User: The target is a ketosteroid isomerase-like protein from Actinomycetes: MSDREDFLIWLQSEFVRAERAMFDGDDGPRRAIWSADEPVSVLGAWRNASNRAELVEAFEELSTSFSHCTDYAFDLIAFDVLGEAAYTVGYERASASIDGEPRTFTLRATQVYRREPGGWRVVHRHADKLG

The starting nanobody, numbered sequentially along its chain: EVQLVESGGGLVQPGGSLRLSCAASGFTFSPSIMGWFRQAPGQEREFVAWITVDGDRTYYSDSAKGRFTISRDNAKNTVYLQMNSLKPEDTGVYFCAKLDFRPSNKLSRDSWGQGTQVTVSS

Predicted complex (target, then binder):
Amino acid sequence: MSDREDFLIWLQSEFVRAERAMFDGDDGPRRAIWSADEPVSVLGAWRNASNRAELVEAFEELSTSFSHCTDYAFDLIAFDVLGEAAYTVGYERASASIDGEPRTFTLRATQVYRREPGGWRVVHRHADKLG
Amino acid sequence: EVQLVESGGGLVQPGGSLRLSCAASGFTFSPSIMGWFRQAPGQEREFVAWITVDGDRTYYSDSAKGRFTISRDNAKNTVYLQMNSLKPEDTGVYFCAKLDFRPSNKLSRDSWGQGTQVTVSS
């Protein structure tokens, strides 16, 4: 039994793909990997949201600021899988344009995930800018 | 530090088959989650397959399901990708990937091989 391996594979595939798309201006994949079931929440570097409707609105607005993503990584400090929940702690690093200006930036991010019938889903994100 | 060397690529007709190999070599060996990615010219690398440490679970992209099979031989430190029913859209450079995730390691650094070219054309 390898719940940790299943989570890591999902994180390296579905999750990374969604975040790279977001920093390239496409919030669709990110919206799909977030849970449709309340509660969900974000305390983000740019926007907060306390429910699905606010979250979708925030992601759509933020995606209009991002373009030309050339690199994305989530360098994990720690993670664990605890039954139907998981969490990650680490540094989210990206190279993309923000409002047309090329930037390379790092966010400190803690995220919580829930196992759902269709796969893992994000239910909470806390992130802030590093520096 | 682990080095990954892909081989087995080549030119093949549509409908043909190829078997790719990825040999892991270097310093300290430890089984890791292993996978394959591919990249067509002008495109981003895309996921093809992952295999768990002991090989008991496999994961495939929609485009690979039913046609490709990932496998591993831990005694030889080798991962394989059997590609059947190849199509022109499968053309690209195929990269072996190691997911050796520990609190002190970074996912994107030394995780990729050099790649092997697969060309599917008449």

All structures and binding effects here are computed predictions, not measurements.

The first variant swaps binder Val53 to Leu and Tyr59 to Asn. Val53 contacts target Glu5, while Tyr59 hydrogen-bonds to target Asp6 and touches Ile9. Is the target predicted to be bound less tightly?

Reply: Yes, less tightly, by prediction, so the start remains the reference. No reliable pose emerges, but Asn may be too short to replace tyrosine's contacts.

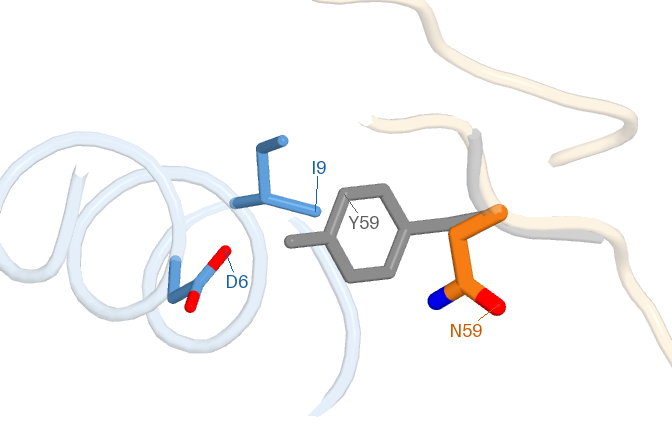
Tyr59 to Asn in the reference pose (old side chain gray, new orange), with target Asp6 and Ile9 (blue). Each close-up shows one of several predicted models, with close polar atoms joined by dashes; only those that persist from model to model count as bonds in the text.

User: Next come Trp50 to Ser and Arg102 to Glu. Trp50 lies against target Ile9 and Gln12; Arg102 has no consistent partner. Would weaker binding be expected?

Reply: Yes, weaker binding is predicted. The pose is uncertain, though losing the large ring plausibly uncovers target Ile9.

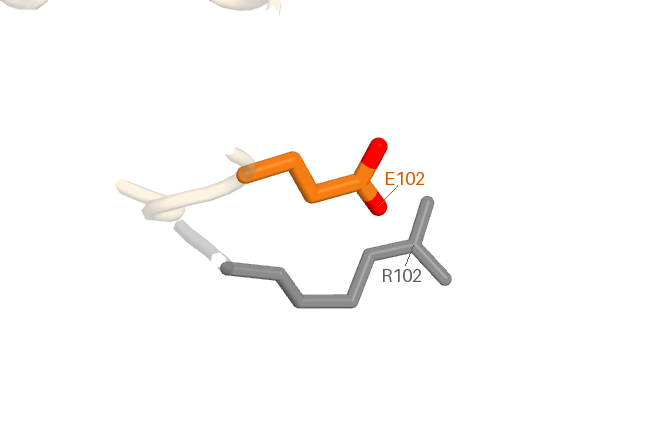
Arg102 to Glu, with no target residue close enough to show.

User: Is Val53 to Trp with Leu99 to Met an upgrade? Val53 meets target Glu5, and Leu99, in CDR3, meets target Leu8 and Gln12.

Reply: No, it's a predicted downgrade, without a dependable pose. Tryptophan may crowd the target helix, but either swap could be responsible.

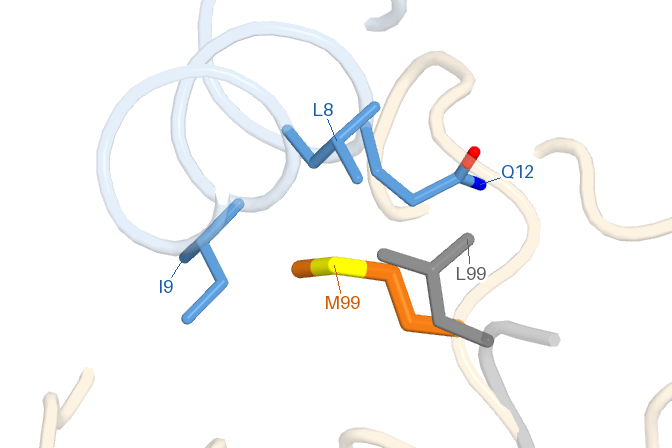
Leu99 to Met in the reference pose, with target Leu8, Ile9 and Gln12.

User: How would Pro31 to Asp with Pro103 to Leu fare? Pro31 makes no lasting contact, and Pro103 grazes target Leu76.

Reply: Likely far better, and this becomes the reference. Leu103 nestles among target Leu11, Gln12, Phe15, Phe74 and Leu76. The backbones of binder Leu103 and Phe101 hydrogen-bond to those of target Phe74 and Leu76, respectively, while binder Trp50 and Leu99 leave target Gln12. Asp31 finds no steady partner, so the gain probably reflects leucine burial and backbone pairing, though neither swap appears alone.

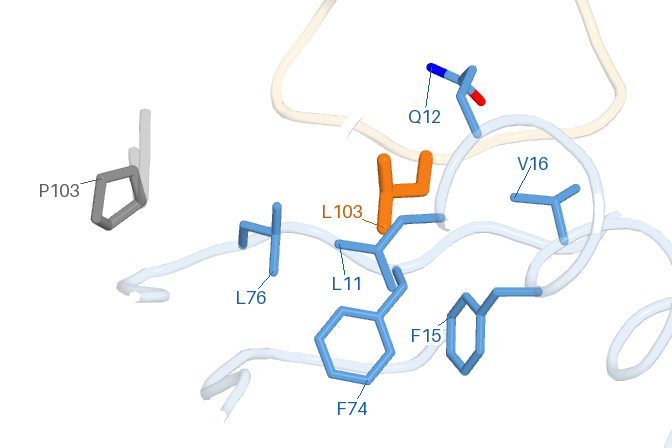
Pro103 to Leu in the new pose, with target Leu11, Phe15, Phe74 and Leu76.

User: Now take Thr52 to Arg, Arg102 to Pro and Leu103 to Ala. Thr52 touches target Glu5, Arg102 now salt-bridges target Asp75, and Leu103 fills that hydrophobic patch. Will the modelled binding be looser?

Reply: Yes, far looser, by prediction, with no settled pose. Alanine probably underfills the patch, and proline may distort the paired backbone.

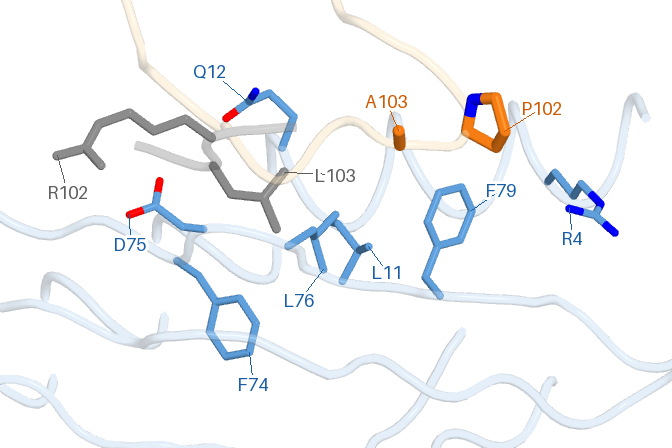
Leu103 to Ala and Arg102 to Pro in the reference pose, with target Phe74, Asp75 and Leu76.

User: Would weaker binding be expected from Tyr59 to Phe with Leu103 to Asp? Tyr59 bonds to target Asp6, and Leu103 to target Phe74.

Reply: Yes, weaker binding is expected, and the binder shifts. Phe59 keeps target Ile9 but loses the hydrogen bond, while Asp103 only brushes target Arg4. Binder Glu44 gains a salt bridge to target Arg20, apparently too little to offset leaving the patch, where burying a charge would be costly.

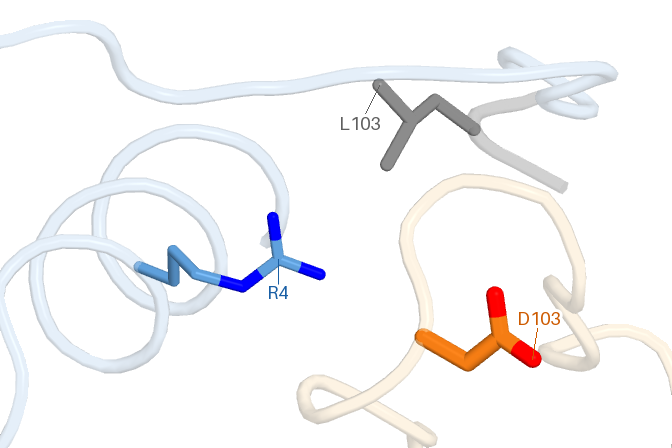
Leu103 to Asp in the new pose, with target Arg4.

User: Is Tyr59 to Asp with Lys106 to Asp an upgrade? Tyr59 contacts target Asp6 and Ile9; Lys106 salt-bridges target Asp71 and bonds to Thr70's backbone.

Reply: No, it's a large predicted downgrade. No pose is trustworthy, but both new carboxylates may be repelled by target aspartates.

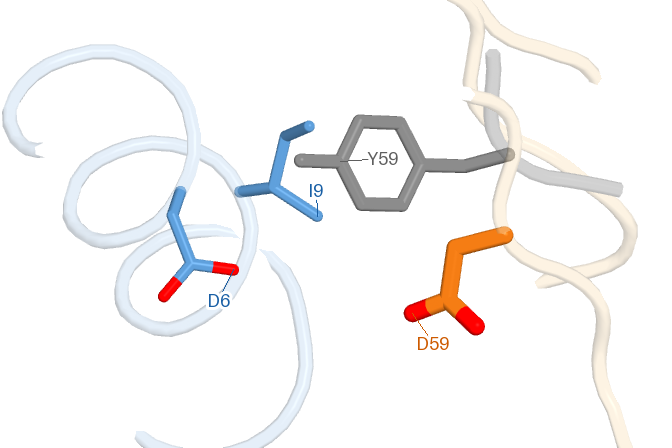
Tyr59 to Asp, with target Asp6 and Ile9.

User: How would Leu103 to Ser with Lys106 to Ile fare? The originals hold the target's hydrophobic patch and Asp71, respectively.

Reply: Likely far worse than the reference. Ser103 merely skims target Asp75, Ile106 meets target Gln12, and binder Arg102 loses its salt bridge. Small, polar serine probably cannot anchor the loop.

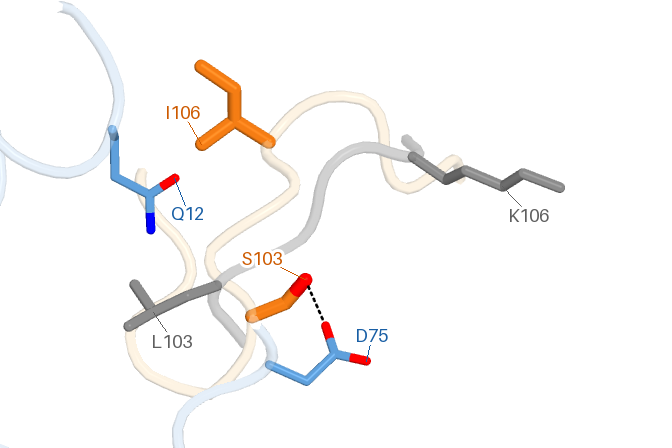
Leu103 to Ser and Lys106 to Ile in the new pose, with target Gln12 and Asp75.

User: Consider Asp56 to Glu, Tyr59 to Phe and Leu99 to Gly. Asp56 bonds to target Ser2, Tyr59 to target Asp6, and Leu99 covers target Leu8 and Ile9. Is the target predicted to be bound less tightly?

Reply: Yes, far less tightly, as modelled, with the pose unresolved. Removing both the hydroxyl and the leucine side chain may loosen the grip on the helix.

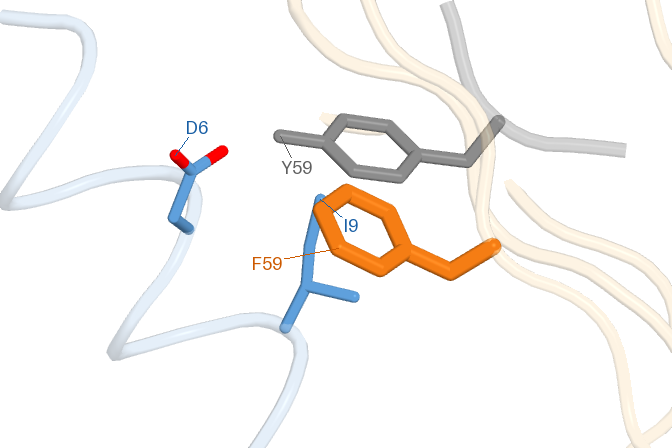
Tyr59 to Phe, with target Asp6 and Ile9.

User: Next are Arg57 to Tyr, Leu103 to Lys and Ser104 to Glu. Arg57 salt-bridges target Asp6, Leu103 occupies the patch, and Ser104 hydrogen-bonds to target Gln12 and Tyr72. Would weaker binding be expected?

Reply: Yes, much weaker binding is predicted. The new contacts are unclear; a lost salt bridge and a charge in the patch are plausible costs.

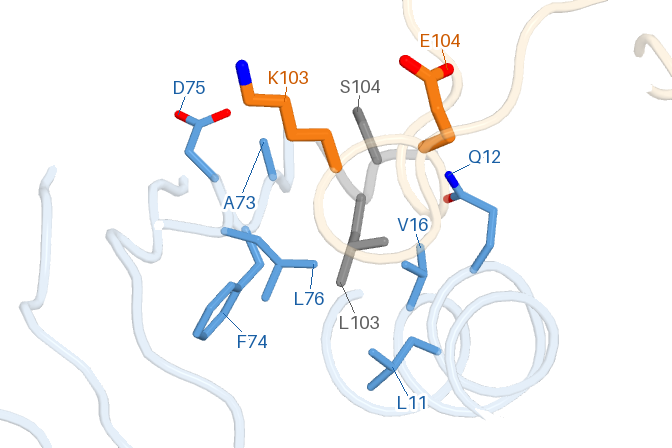
Leu103 to Lys and Ser104 to Glu in the reference pose, with target Leu11, Gln12 and Phe74.

User: Is Ile33 to Tyr with Val53 to Asn an upgrade? Both originals touch target Glu5, and Ile33 also reaches target Leu8 and Ile9.

Reply: No, it's a steep predicted downgrade, lacking a reliable pose. Tyrosine may be too bulky this close to the helix.

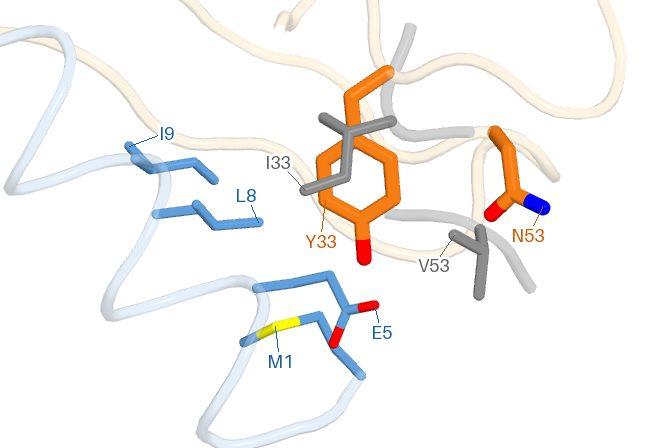
Ile33 to Tyr and Val53 to Asn, with target Glu5, Leu8 and Ile9.

User: Suppose the binder carries Val53 to Ser, Asn105 to Leu and Lys106 to Tyr. Val53 contacts target Glu5, Asn105 target Arg20 and Tyr72, and Lys106 target Thr70 and Asp71. How would it fare?

Reply: Likely better, making it the new reference. Ser53 keeps the backbone bond to target Glu5 and adds one from its hydroxyl. Leu105 rests on target Val16 and Arg20, while Tyr106 has no stable partner. The added bond and nonpolar contact may together outweigh the lost polar contacts.

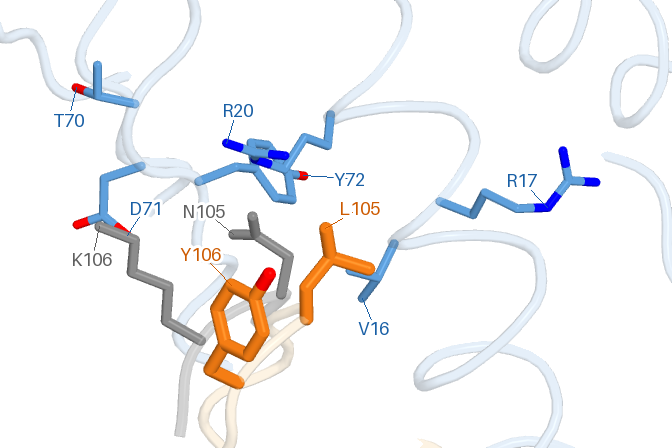
Asn105 to Leu and Lys106 to Tyr, with target Val16, Arg20 and Asp71.

User: Will the modelled binding be looser after Tyr59 to Ile, Ser104 to Asn and Leu107 to Tyr? Tyr59 bonds to target Asp6, and Ser104 to target Gln12, which binder Leu107 grazes.

Reply: Yes, far looser, by prediction. Ile59 retains target Ile9 and Asn104 retains target Ala73, but Tyr107 finds no steady contact. Both hydrogen bonds disappear, which probably contributes.

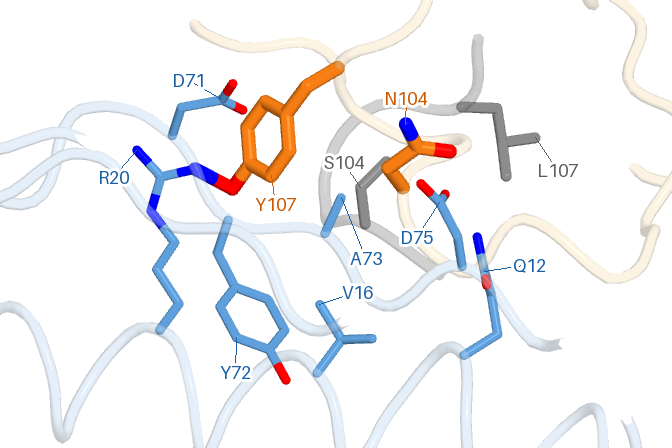
Ser104 to Asn and Leu107 to Tyr, with target Gln12 and Ala73.

User: Would weaker binding be expected from Phe101 to Trp with Arg102 to Tyr? Phe101 lies against target Leu8 and Phe79; Arg102 touches target Ala73 and salt-bridges Asp75.

Reply: No, better binding is predicted, and this becomes the reference. Trp101 keeps its backbone bond and spreads over target Leu76, Ile77 and Phe79. Tyr102 covers target Ala73 and Asp75. Broader strand coverage and removal of a positive charge near target Arg93 may repay the lost salt bridge.

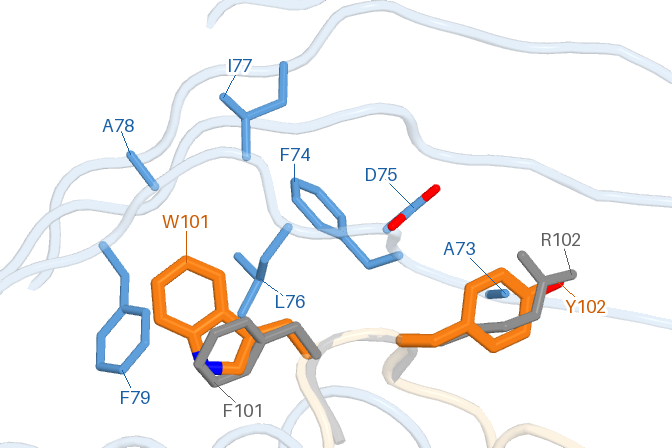
Phe101 to Trp and Arg102 to Tyr, with target Asp75, Ile77 and Phe79.

User: Is combining Thr52 to Lys, Arg57 to Leu and Leu103 to Met an upgrade? The originals engage target Glu5, Asp6 and the patch, respectively.

Reply: No, it's a large predicted downgrade. With no convincing pose, the lost salt bridge and crowding by lysine are only possible explanations.

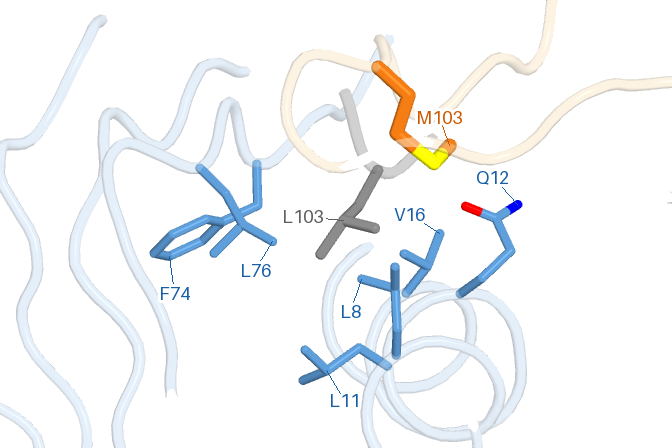
Leu103 to Met in the reference pose, with target Leu11, Phe74 and Leu76.

User: How would Ile33 to Leu with Leu99 to Phe fare? Both originals touch target Leu8 and Ile9.

Reply: Likely far worse than the reference. Leu33 loses target Leu8, Phe99 loses target Ile9, and binder Asp54 comes near the like-charged target Glu5. Shape seems to matter here as well as hydrophobicity.

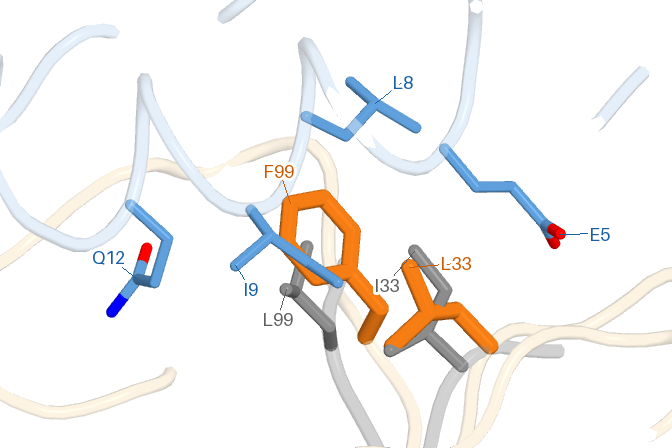
Ile33 to Leu and Leu99 to Phe, with target Glu5, Leu8, Ile9 and Gln12.

User: Which design ranks best, and what does this target want?

Reply: The best, predicted to bind far better than the start, is: EVQLVESGGGLVQPGGSLRLSCAASGFTFSDSIMGWFRQAPGQEREFVAWITSDGDRTYYSDSAKGRFTISRDNAKNTVYLQMNSLKPEDTGVYFCAKLDWYLSLYLSRDSWGQGTQVTVSS

It carries Pro31 to Asp, Val53 to Ser, Phe101 to Trp, Arg102 to Tyr, Pro103 to Leu, Asn105 to Leu and Lys106 to Tyr.

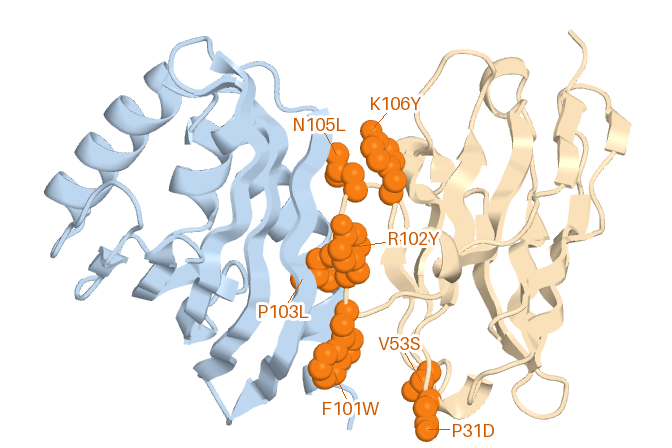
The final complex, with the target pale blue, the binder pale orange and the changed side chains as orange spheres.

Because the swaps come in groups, individual roles are inferred. In CDR3, the predictions favor Leu103 between the target's helix and strand, aromatics at 101 and 102 along the strand, and backbone pairing with target Phe74 and Leu76. They also favor small Ser104 by target Gln12 and nonpolar Leu105 against target Val16.

Along the helix, they favor binder Ile33, Trp50 and Leu99 around target Leu8 and Ile9, with hydrogen-bond donors facing the acids: Ser53 for target Glu5, and Arg57 and Tyr59 for target Asp6. They disfavor small or charged residues at binder position 103, reshaping 33 or 99, long basic side chains at 52, and losing Arg57's charge or Tyr59's hydroxyl.